Engineer: The target is flagellar protein FliS: MALPKNQRYVQPQNVREAMEVIQDLFNQYRHEPLTQQLLNYHLGLIQRLQTDIYVTAVKENDPQQLKQLDGMIEAMKTWTQIRTANRPFNAKMKNFKLVSSNRPKFKKHSHKIKGQHNFHAARH

The starting antibody Fv, numbered sequentially along each chain, is: VH: QVELVQSGAEVKKPGESLKISCKGSGYTFTGFWIGWVRQAPGKGLEWMGIIDPGDSDTRYSPSFQGQVTISADKSISTAYLQWSSLKASDTAMYYCARTLTRTSINALFYWGQGTLVTVSS VL: DIALTQPASVSGSPGQSITISCTGTSSDIGGYNFFSWYQQHPGKAPKLMIYETFMRASGVSNRFSGSKSGNTASLTISGLQAEDEADYYCSSFSDDTFTWVFGGGTKLTVL

Here is the predicted structure of the unmutated complex.
């Protein structure tokens, strides 16, 4: 079972519901064999979080929800880095962040992205 | 939909001051960083700095620290790039660009059309 | 301290696949985890093609793809077309200095 079967479009107007749906999808496929199709699907979900969902989240002006959205995007990018390096992923997403003792570490030294904890990756 | 519209071309002499603008529309201006990028004639892209218009948090490339001022007026959704004393070497095309998200500042997704600044005696 | 090196030019024929490389100079393996690629036609603003190493920007043809191995990011263009002739810039972000770095650019010629 390489890909989730039914991928319904998530409405941007309900950011929390969209985030919950994507979290559930991520948790379903997080251990599946990494095919190009699965990778493309995963990257598509990240892009939705960064584009239409993100724009709506900014308009809703809920700072805690926006922080959760930023954290969720970072968590899903972490999965990409681990899986494309042919390493096993040993976490799941709960409350829009990874829960695991095997949290990936790609950064050597972290500076906070403005106002947020950043455990690695691109800075502002 | 999302647009960044920059002020028009400028022809200046060395020593003069200049302030160019970048007006954002079609999105919540304070929700995203605005970056400034320079391109000298026939040369590559150079990062100058970025600003969060929400609180004016501003960061400069080391090469441009103290050489320019980046600012924003969120009441009119406009970012600015400003020189107190232009040099001939400031002749270049200047772009503003908006980041994709608040935290993905390495992705300049929306670009202004550019402002050509010519500084000559 | 961070610099990105690109070839000055590359060329290819219509229908071929070509790859443009972008290599970091001052970091060890994995120091450049997030790369972007911009296309610039003469007289135009740059256009974001690839961000965060792998992500195709909205509206960009699936002929463009990004990848990374160690310190080297790659932009691959398959099915090369005349309109792909442009300058291409990579960029990355330095956590240490909180700054972007652009590569020097690569001129792609379609023969």
């Amino acid at each position: 079972m390489a890909l989730p079967k039914n991928q319904r479009y998530v409405q941007p107007q309900n950011v929390r519901e969209a985030m919950e749906v994507i979290q559930d999808l991520f948790n379903q496929y997080r251990h599946e064999p990494l095919t190009q199709q699965l990778l493309n699907y995963h990257l598509g979900l990240i892009q939705r979080l960064q584009t239409d969902i993100y724009v709506t989240a900014v308009k809703e002006n809920d700072p805690q929800q926006l922080k959760q959205l930023d954290g969720m995007i970072e968590a899903m990018k972490t999965w990409t880095q681990i899986r494309t390096a042919n390493r096993p992923f040993n976490a799941k997403m709960k409350n829009f962040k990874l829960v695991s003792s095997n949290r990936p570490k790609f950064k050597k030294h972290s500076h906070k992205i403005k106002g947020q904890h950043n455990f690695h990756a691109a800075r502002h | 939909q999302v647009e960044l519209v920059q002020s028009g071309a400028e022809v200046k002499k060395p020593g003069e001051s200049l302030k160019i603008s970048c007006k954002g529309s079609g999105y919540t201006f304070t929700g995203f960083w605005i970056g400034w990028v320079r391109q000298a004639p026939g040369k590559g892209l150079e990062w100058m700095g970025i600003i969060d218009p929400g609180d004016s948090d501003t960061r400069y490339s080391p090469s441009f620290q103290g050489q320019v001022t980046i600012s924003a007026d969120k009441s009119i959704s406009t970012a600015y790039l400003q020189w107190s004393s232009l040099k001939a070497s400031d002749t270049a095309m200047y772009y503003c660009a908006r980041t994709l998200t608040r935290t993905s500042i390495n992705a300049l997704f929306y670009w202004g059309q550019g402002t050509l600044v010519t500084v000559s005696s | 301290d961070i610099a990105l090196t690109q070839p000055a030019s590359v060329s290819g024929s219509p229908g071929q696949s070509i790859t443009i490389s972008c290599t970091g100079t001052s970091s060890d393996i994995g120091g450049y985890n997030f790369f972007s690629w911009y296309q610039q036609h003469p007289g135009k603003a740059p256009k974001l093609m690839i961000y965060e190493t792998f992500m195709r920007a909205s509206g960009v043809s699936n002929r463009f793809s990004g990848s990374k191995s160690g310190n080297t990011a790659s932009l691959t263009i398959s099915g090369l077309q005349a309109e792909d002739e442009a300058d291409y810039y990579c960029s990355s972000f330095s956590d240490d200095t909180f700054t972007w770095v652009f590569g020097g650019g690569t001129k792609l010629t379609v023969l």

Analyst: Every structure and change in binding here is predicted, not measured.

Engineer: The first trial is light-chain D28Y+D95N. D28 has no stable contact, and D95 grazes target H111. Is this likely to strengthen binding?

Analyst: No, it is probably neutral, so the start remains the baseline. Neither new residue engages FliS. The antibody repositions and heavy-chain W33, D52 and D55 release target K114, suggesting those contacts are dispensable here.

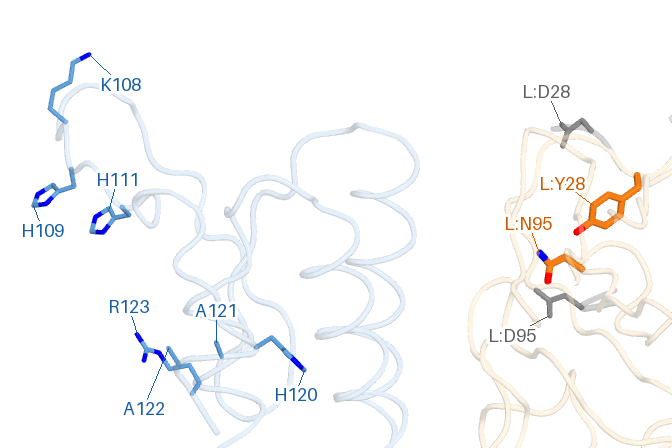
Light-chain D28Y+D95N near target H109, H111 and A121, with old side chains gray, new ones orange and target residues blue. The close-ups each come from a single predicted structure, whose polar contacts are dashed; a bond that most other predictions lack is treated as absent in the text.

Engineer: Heavy-chain L100 and T101 rest against target Q50, and T101 also meets target Y54. Does L100T+T101S improve or worsen binding?

Analyst: It worsens predicted binding greatly. The variant cannot be placed reliably, so its contacts are unknown. Both swaps trim nonpolar surface, which may loosen CDR-H3's fit.

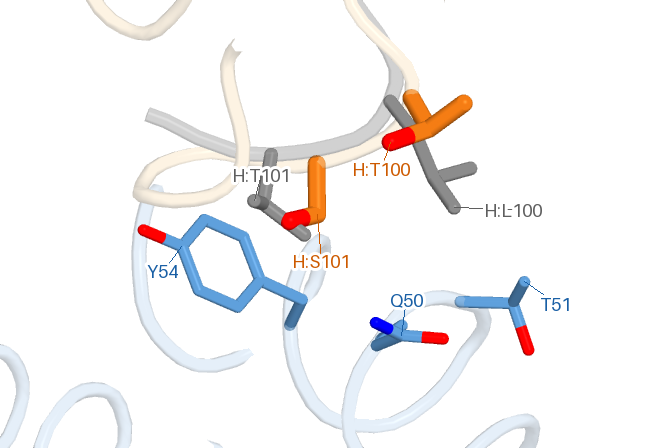
Heavy-chain L100T+T101S overlaid on the earlier pose, beside target Q50, T51 and Y54.

Engineer: Heavy-chain N106 has no lasting contact, while light-chain F34 leans on target K77. Would heavy-chain N106Y + light-chain F34Y improve our hit?

Analyst: No, it models as a lateral change and is not kept. In an altered pose, heavy-chain Y106 only brushes target Q116, and light-chain Y34 finds no steady partner.

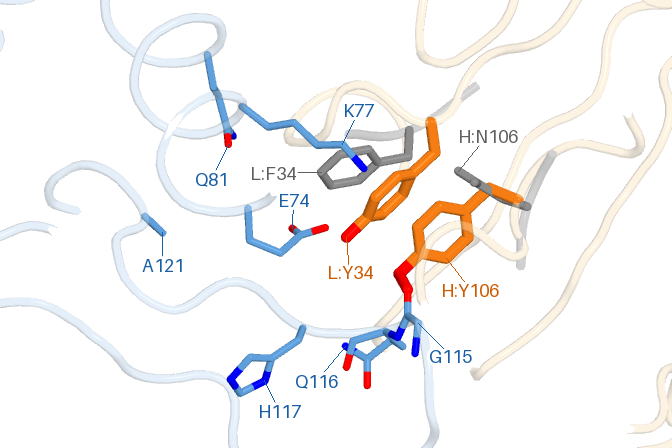
Heavy-chain N106Y + light-chain F34Y, with target K77, Q81 and Q116.

Engineer: Heavy-chain D52 forms a salt bridge with target K114, and light-chain Y32 holds nothing on FliS. Is heavy-chain D52Y + light-chain Y32K likely to strengthen binding?

Analyst: Yes, likely, and this becomes the baseline. The antibody resettles, with heavy-chain Y52, D55 and D57 meeting target H124 as the K114 bridges break. Light-chain K32 gains a backbone hydrogen bond to target Q81, so its charge may not be what matters. Neither swap can be credited alone.

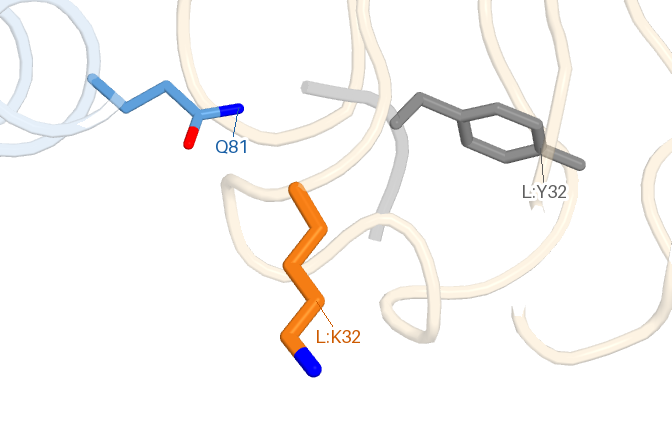
Light-chain Y32K beside target Q81, with the old binder overlaid on the new pose.

Engineer: Light-chain F34 now touches target K77 and Q81, and light-chain F54 covers target T80 and T84. Does F34Y+F54L improve or worsen binding?

Analyst: It improves modelled binding, and both carry forward. Y34 stays against K77 and hydrogen-bonds to Q81, while L54 merely skims target L43, T80 and T84. Tyrosine's hydroxyl suits a glutamine amide, but F34Y also appears in the earlier neutral pair, so any benefit may depend on the pose or the accompanying swap.

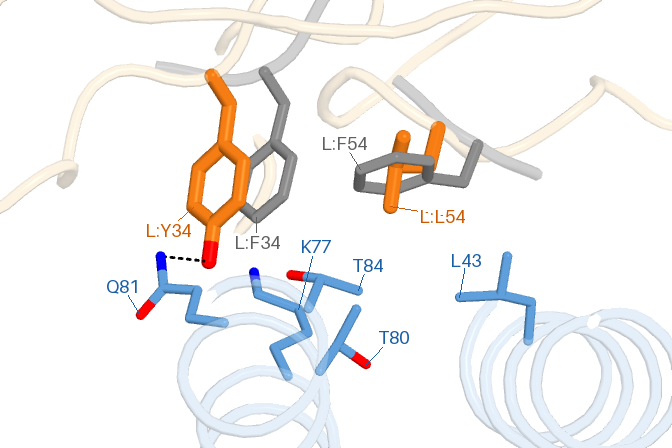
Light-chain F34Y+F54L, with target L43, K77, T80, Q81 and T84.

Engineer: Heavy-chain F32 nestles against target Y54, V55 and V58. Would F32W improve our hit?

Analyst: No, a large setback is predicted, with no trustworthy placement. The bulkier indole may not fit this hydrophobic patch.

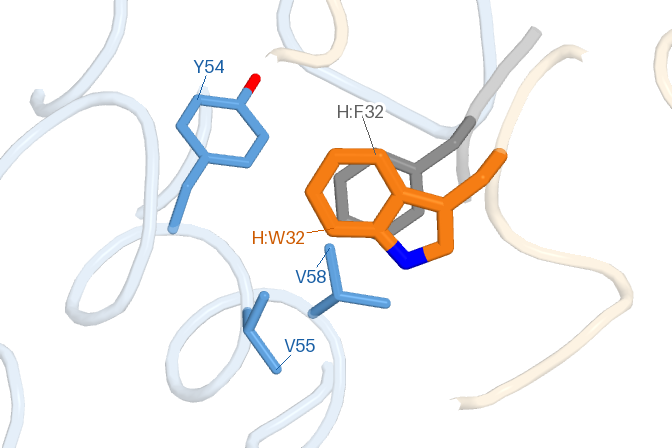
Heavy-chain F32W, with target Y54, V55 and V58.

Engineer: Light-chain I29 makes no consistent target contact. Is I29V likely to strengthen binding?

Analyst: Yes, likely, and it joins the baseline. Valine makes none either, so contacts don't explain the gain. A smaller side chain might help CDR-L1 settle.

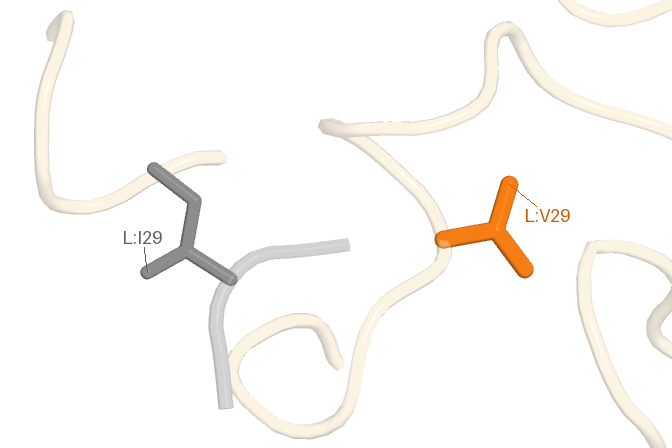
Light-chain I29V, with the old binder overlaid on the new pose and no target residue close enough to draw.

Engineer: Heavy-chain F32 touches target Y54 and V58. Heavy-chain R102 lies along target L66, salt-bridges D70 and has a backbone hydrogen bond to Y54. Does F32V+R102K improve or worsen binding?

Analyst: It worsens it in the prediction. The antibody moves, V32 loses the patch, and K102 only grazes target F119. Heavy-chain T103 gains a hydrogen bond to D70, but T101 leaves target Q50. Losing the aromatic ring, the arginine's branched tip or both could be responsible.

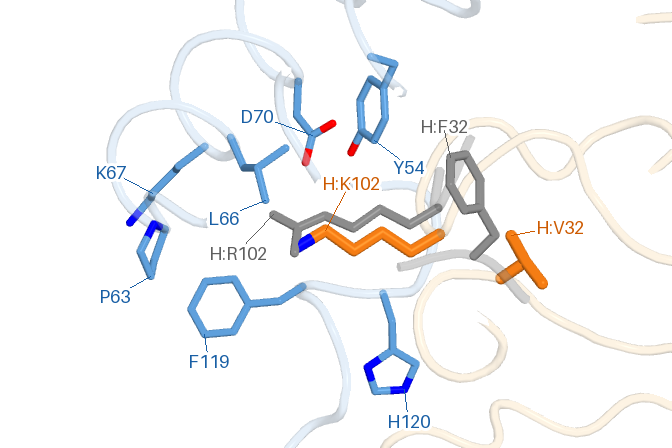
Heavy-chain F32V+R102K, with target Y54, L66, D70 and F119.

Engineer: Light-chain F98, in CDR-L3, has no regular partner on FliS. Would F98I improve our hit?

Analyst: No, expect a major setback. Isoleucine has no partner either, but the complex rearranges. Despite some new contacts, heavy-chain T28 leaves target V58, and light-chain G31 loses its backbone hydrogen bond to target Q81. The ring may support the binding loops from within.

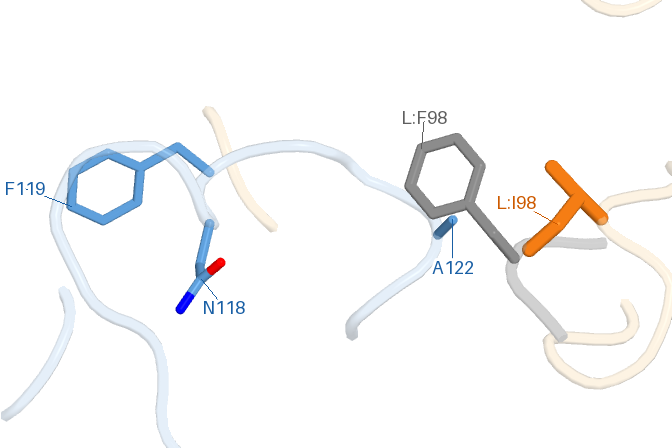
Light-chain F98I, with target N118, F119 and A122.

Engineer: Light-chain S58 just brushes target Q47. Is S58G likely to strengthen binding?

Analyst: No, it probably weakens it severely. Glycine still brushes Q47, and light-chain A57 gains a backbone hydrogen bond there, but contacts with target V58, K77 and Q81 drop away. Added flexibility may unsettle CDR-L2.

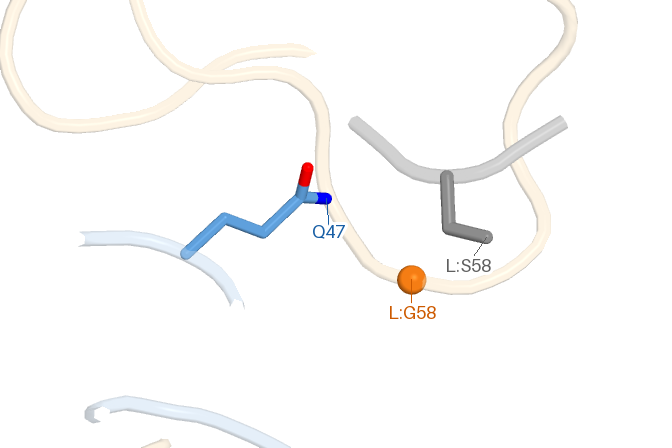
Light-chain S58G beside target Q47.

Engineer: Heavy-chain T28 sits against target V58, while heavy-chain I105 has no firm contact. Does T28W+I105K improve or worsen binding?

Analyst: It sharply worsens computed binding. W28 meets target L66 instead, K105 stays unengaged, and the altered pose sheds contacts with target D70, K77 and Q81. Either the bulk or the new charge could be at fault.

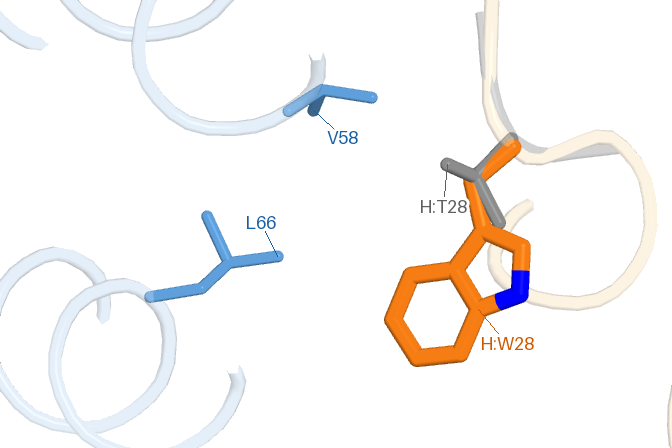
Heavy-chain T28W near target V58 and L66, with the old binder overlaid on the new pose.

Engineer: Neither light-chain T53 nor T99 steadily touches FliS. Would T53V+T99R improve our hit?

Analyst: No, it models as a large setback. The replacements don't engage either. As the antibody moves, heavy-chain S104 gains a hydrogen bond to target K77, but light-chain Y34 loses both K77 and Q81. The harm looks indirect, perhaps through loop shape.

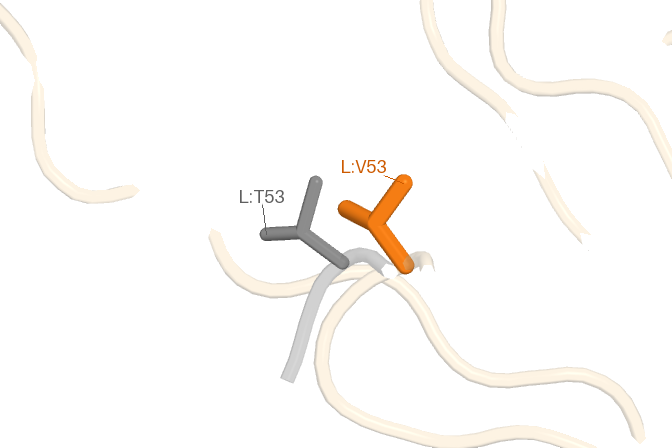
Light-chain T53V, with no target residue near enough to show.

Engineer: In the current baseline, heavy-chain Y52 has no persistent contact. Is Y52R likely to strengthen binding?

Analyst: No, it probably weakens it greatly. Arginine finds no partner, and some contacts with target V58, D70 and Q81 disappear as the pose changes. A positive charge may be unwelcome in a loop that can approach target K114.

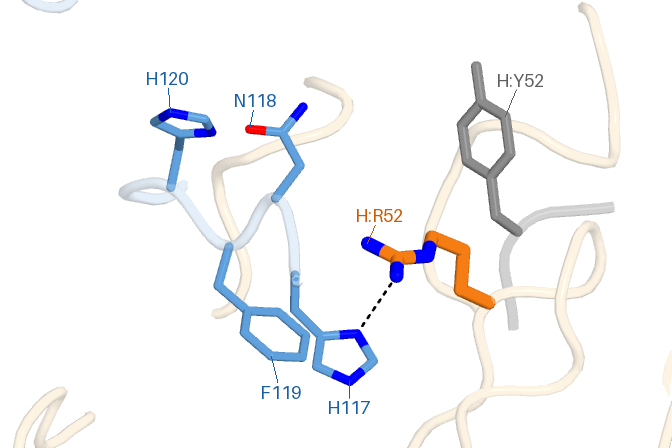
Heavy-chain Y52R, with target H117, N118, F119 and H120.

Engineer: Heavy-chain G31 scarcely reaches target V58. Does G31V improve or worsen binding?

Analyst: It improves predicted binding and enters the baseline. With an adjusted pose, V31 presses against V58, plausibly supplying hydrophobic surface that glycine lacks.

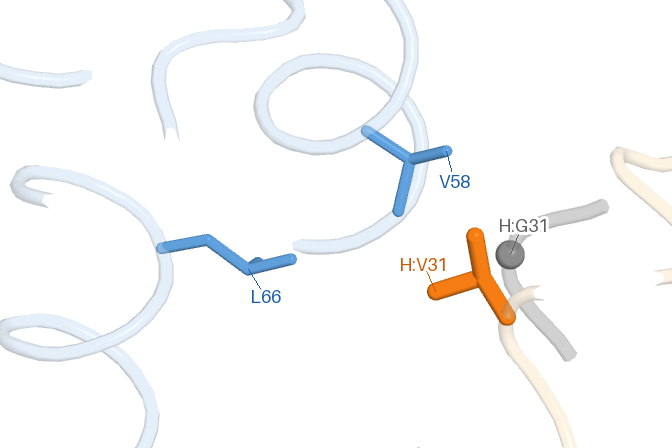
Heavy-chain G31V, with target V58 and L66.

Engineer: Heavy-chain R102 lies against target L66 and D70, forming a salt bridge with the latter. Would R102H improve our hit?

Analyst: No, the prediction is a severe setback, without a dependable pose. Histidine is shorter and mostly uncharged, so it probably cannot maintain that bridge.

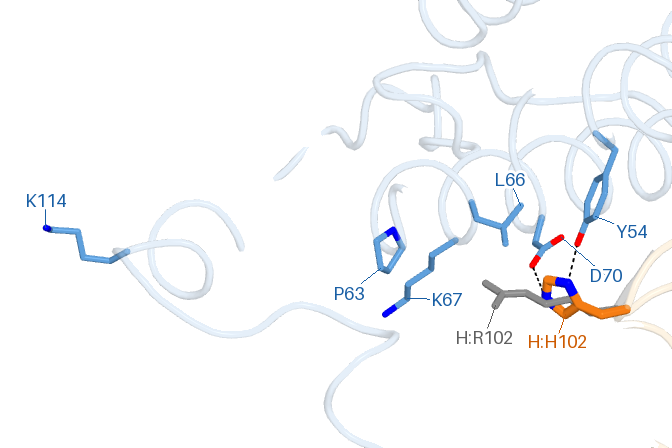
Heavy-chain R102H, with target Y54, L66 and D70.

Engineer: Which design ranks highest overall?

Analyst: The one carrying heavy-chain G31V+D52Y and light-chain I29V+Y32K+F34Y+F54L. It is predicted to bind far better than the start, with a confidently modelled interface: VH: QVELVQSGAEVKKPGESLKISCKGSGYTFTVFWIGWVRQAPGKGLEWMGIIYPGDSDTRYSPSFQGQVTISADKSISTAYLQWSSLKASDTAMYYCARTLTRTSINALFYWGQGTLVTVSS VL: DIALTQPASVSGSPGQSITISCTGTSSDVGGKNYFSWYQQHPGKAPKLMIYETLMRASGVSNRFSGSKSGNTASLTISGLQAEDEADYYCSSFSDDTFTWVFGGGTKLTVL

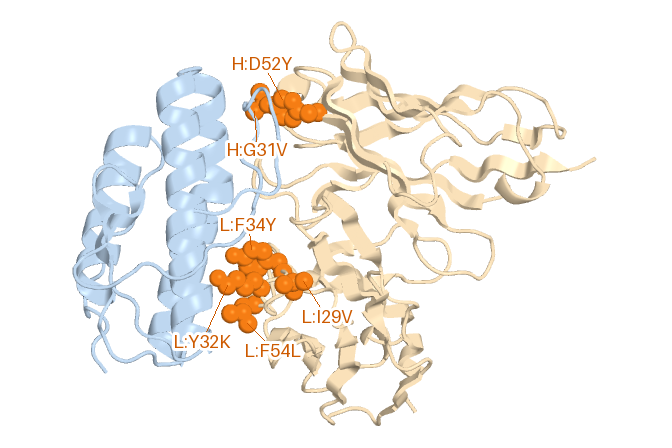
The final complex, with the target pale blue, the binder pale orange and side chains that differ from the start as orange spheres.

Engineer: What does FliS want from a binder?

Analyst: On the heavy chain, the predictions favor snug packing over target Y54 and V58, from T28, V31 and F32. They favor keeping heavy-chain L100 and T101 against target Q50, and a long, positive arginine at 102 for target L66 and D70. Heavy-chain W33, Y52, D55 and D57 surround target K114 with rings and acids, though those contacts come and go.

On the light chain, they favor Y34 hydrogen-bonding to target Q81. The final model also has acidic E52 pairing with target K77, Y51 bonding to target Q47 and Q50, and nonpolar M55 covering target L43 and I46, although no trial varies those three.

The predictions argue against tryptophan at heavy-chain 32, arginine at 52, histidine at 102, and trimming 100 and 101 together. They also favor light-chain V29, S58 and F98, which appear to matter despite little or no contact with FliS.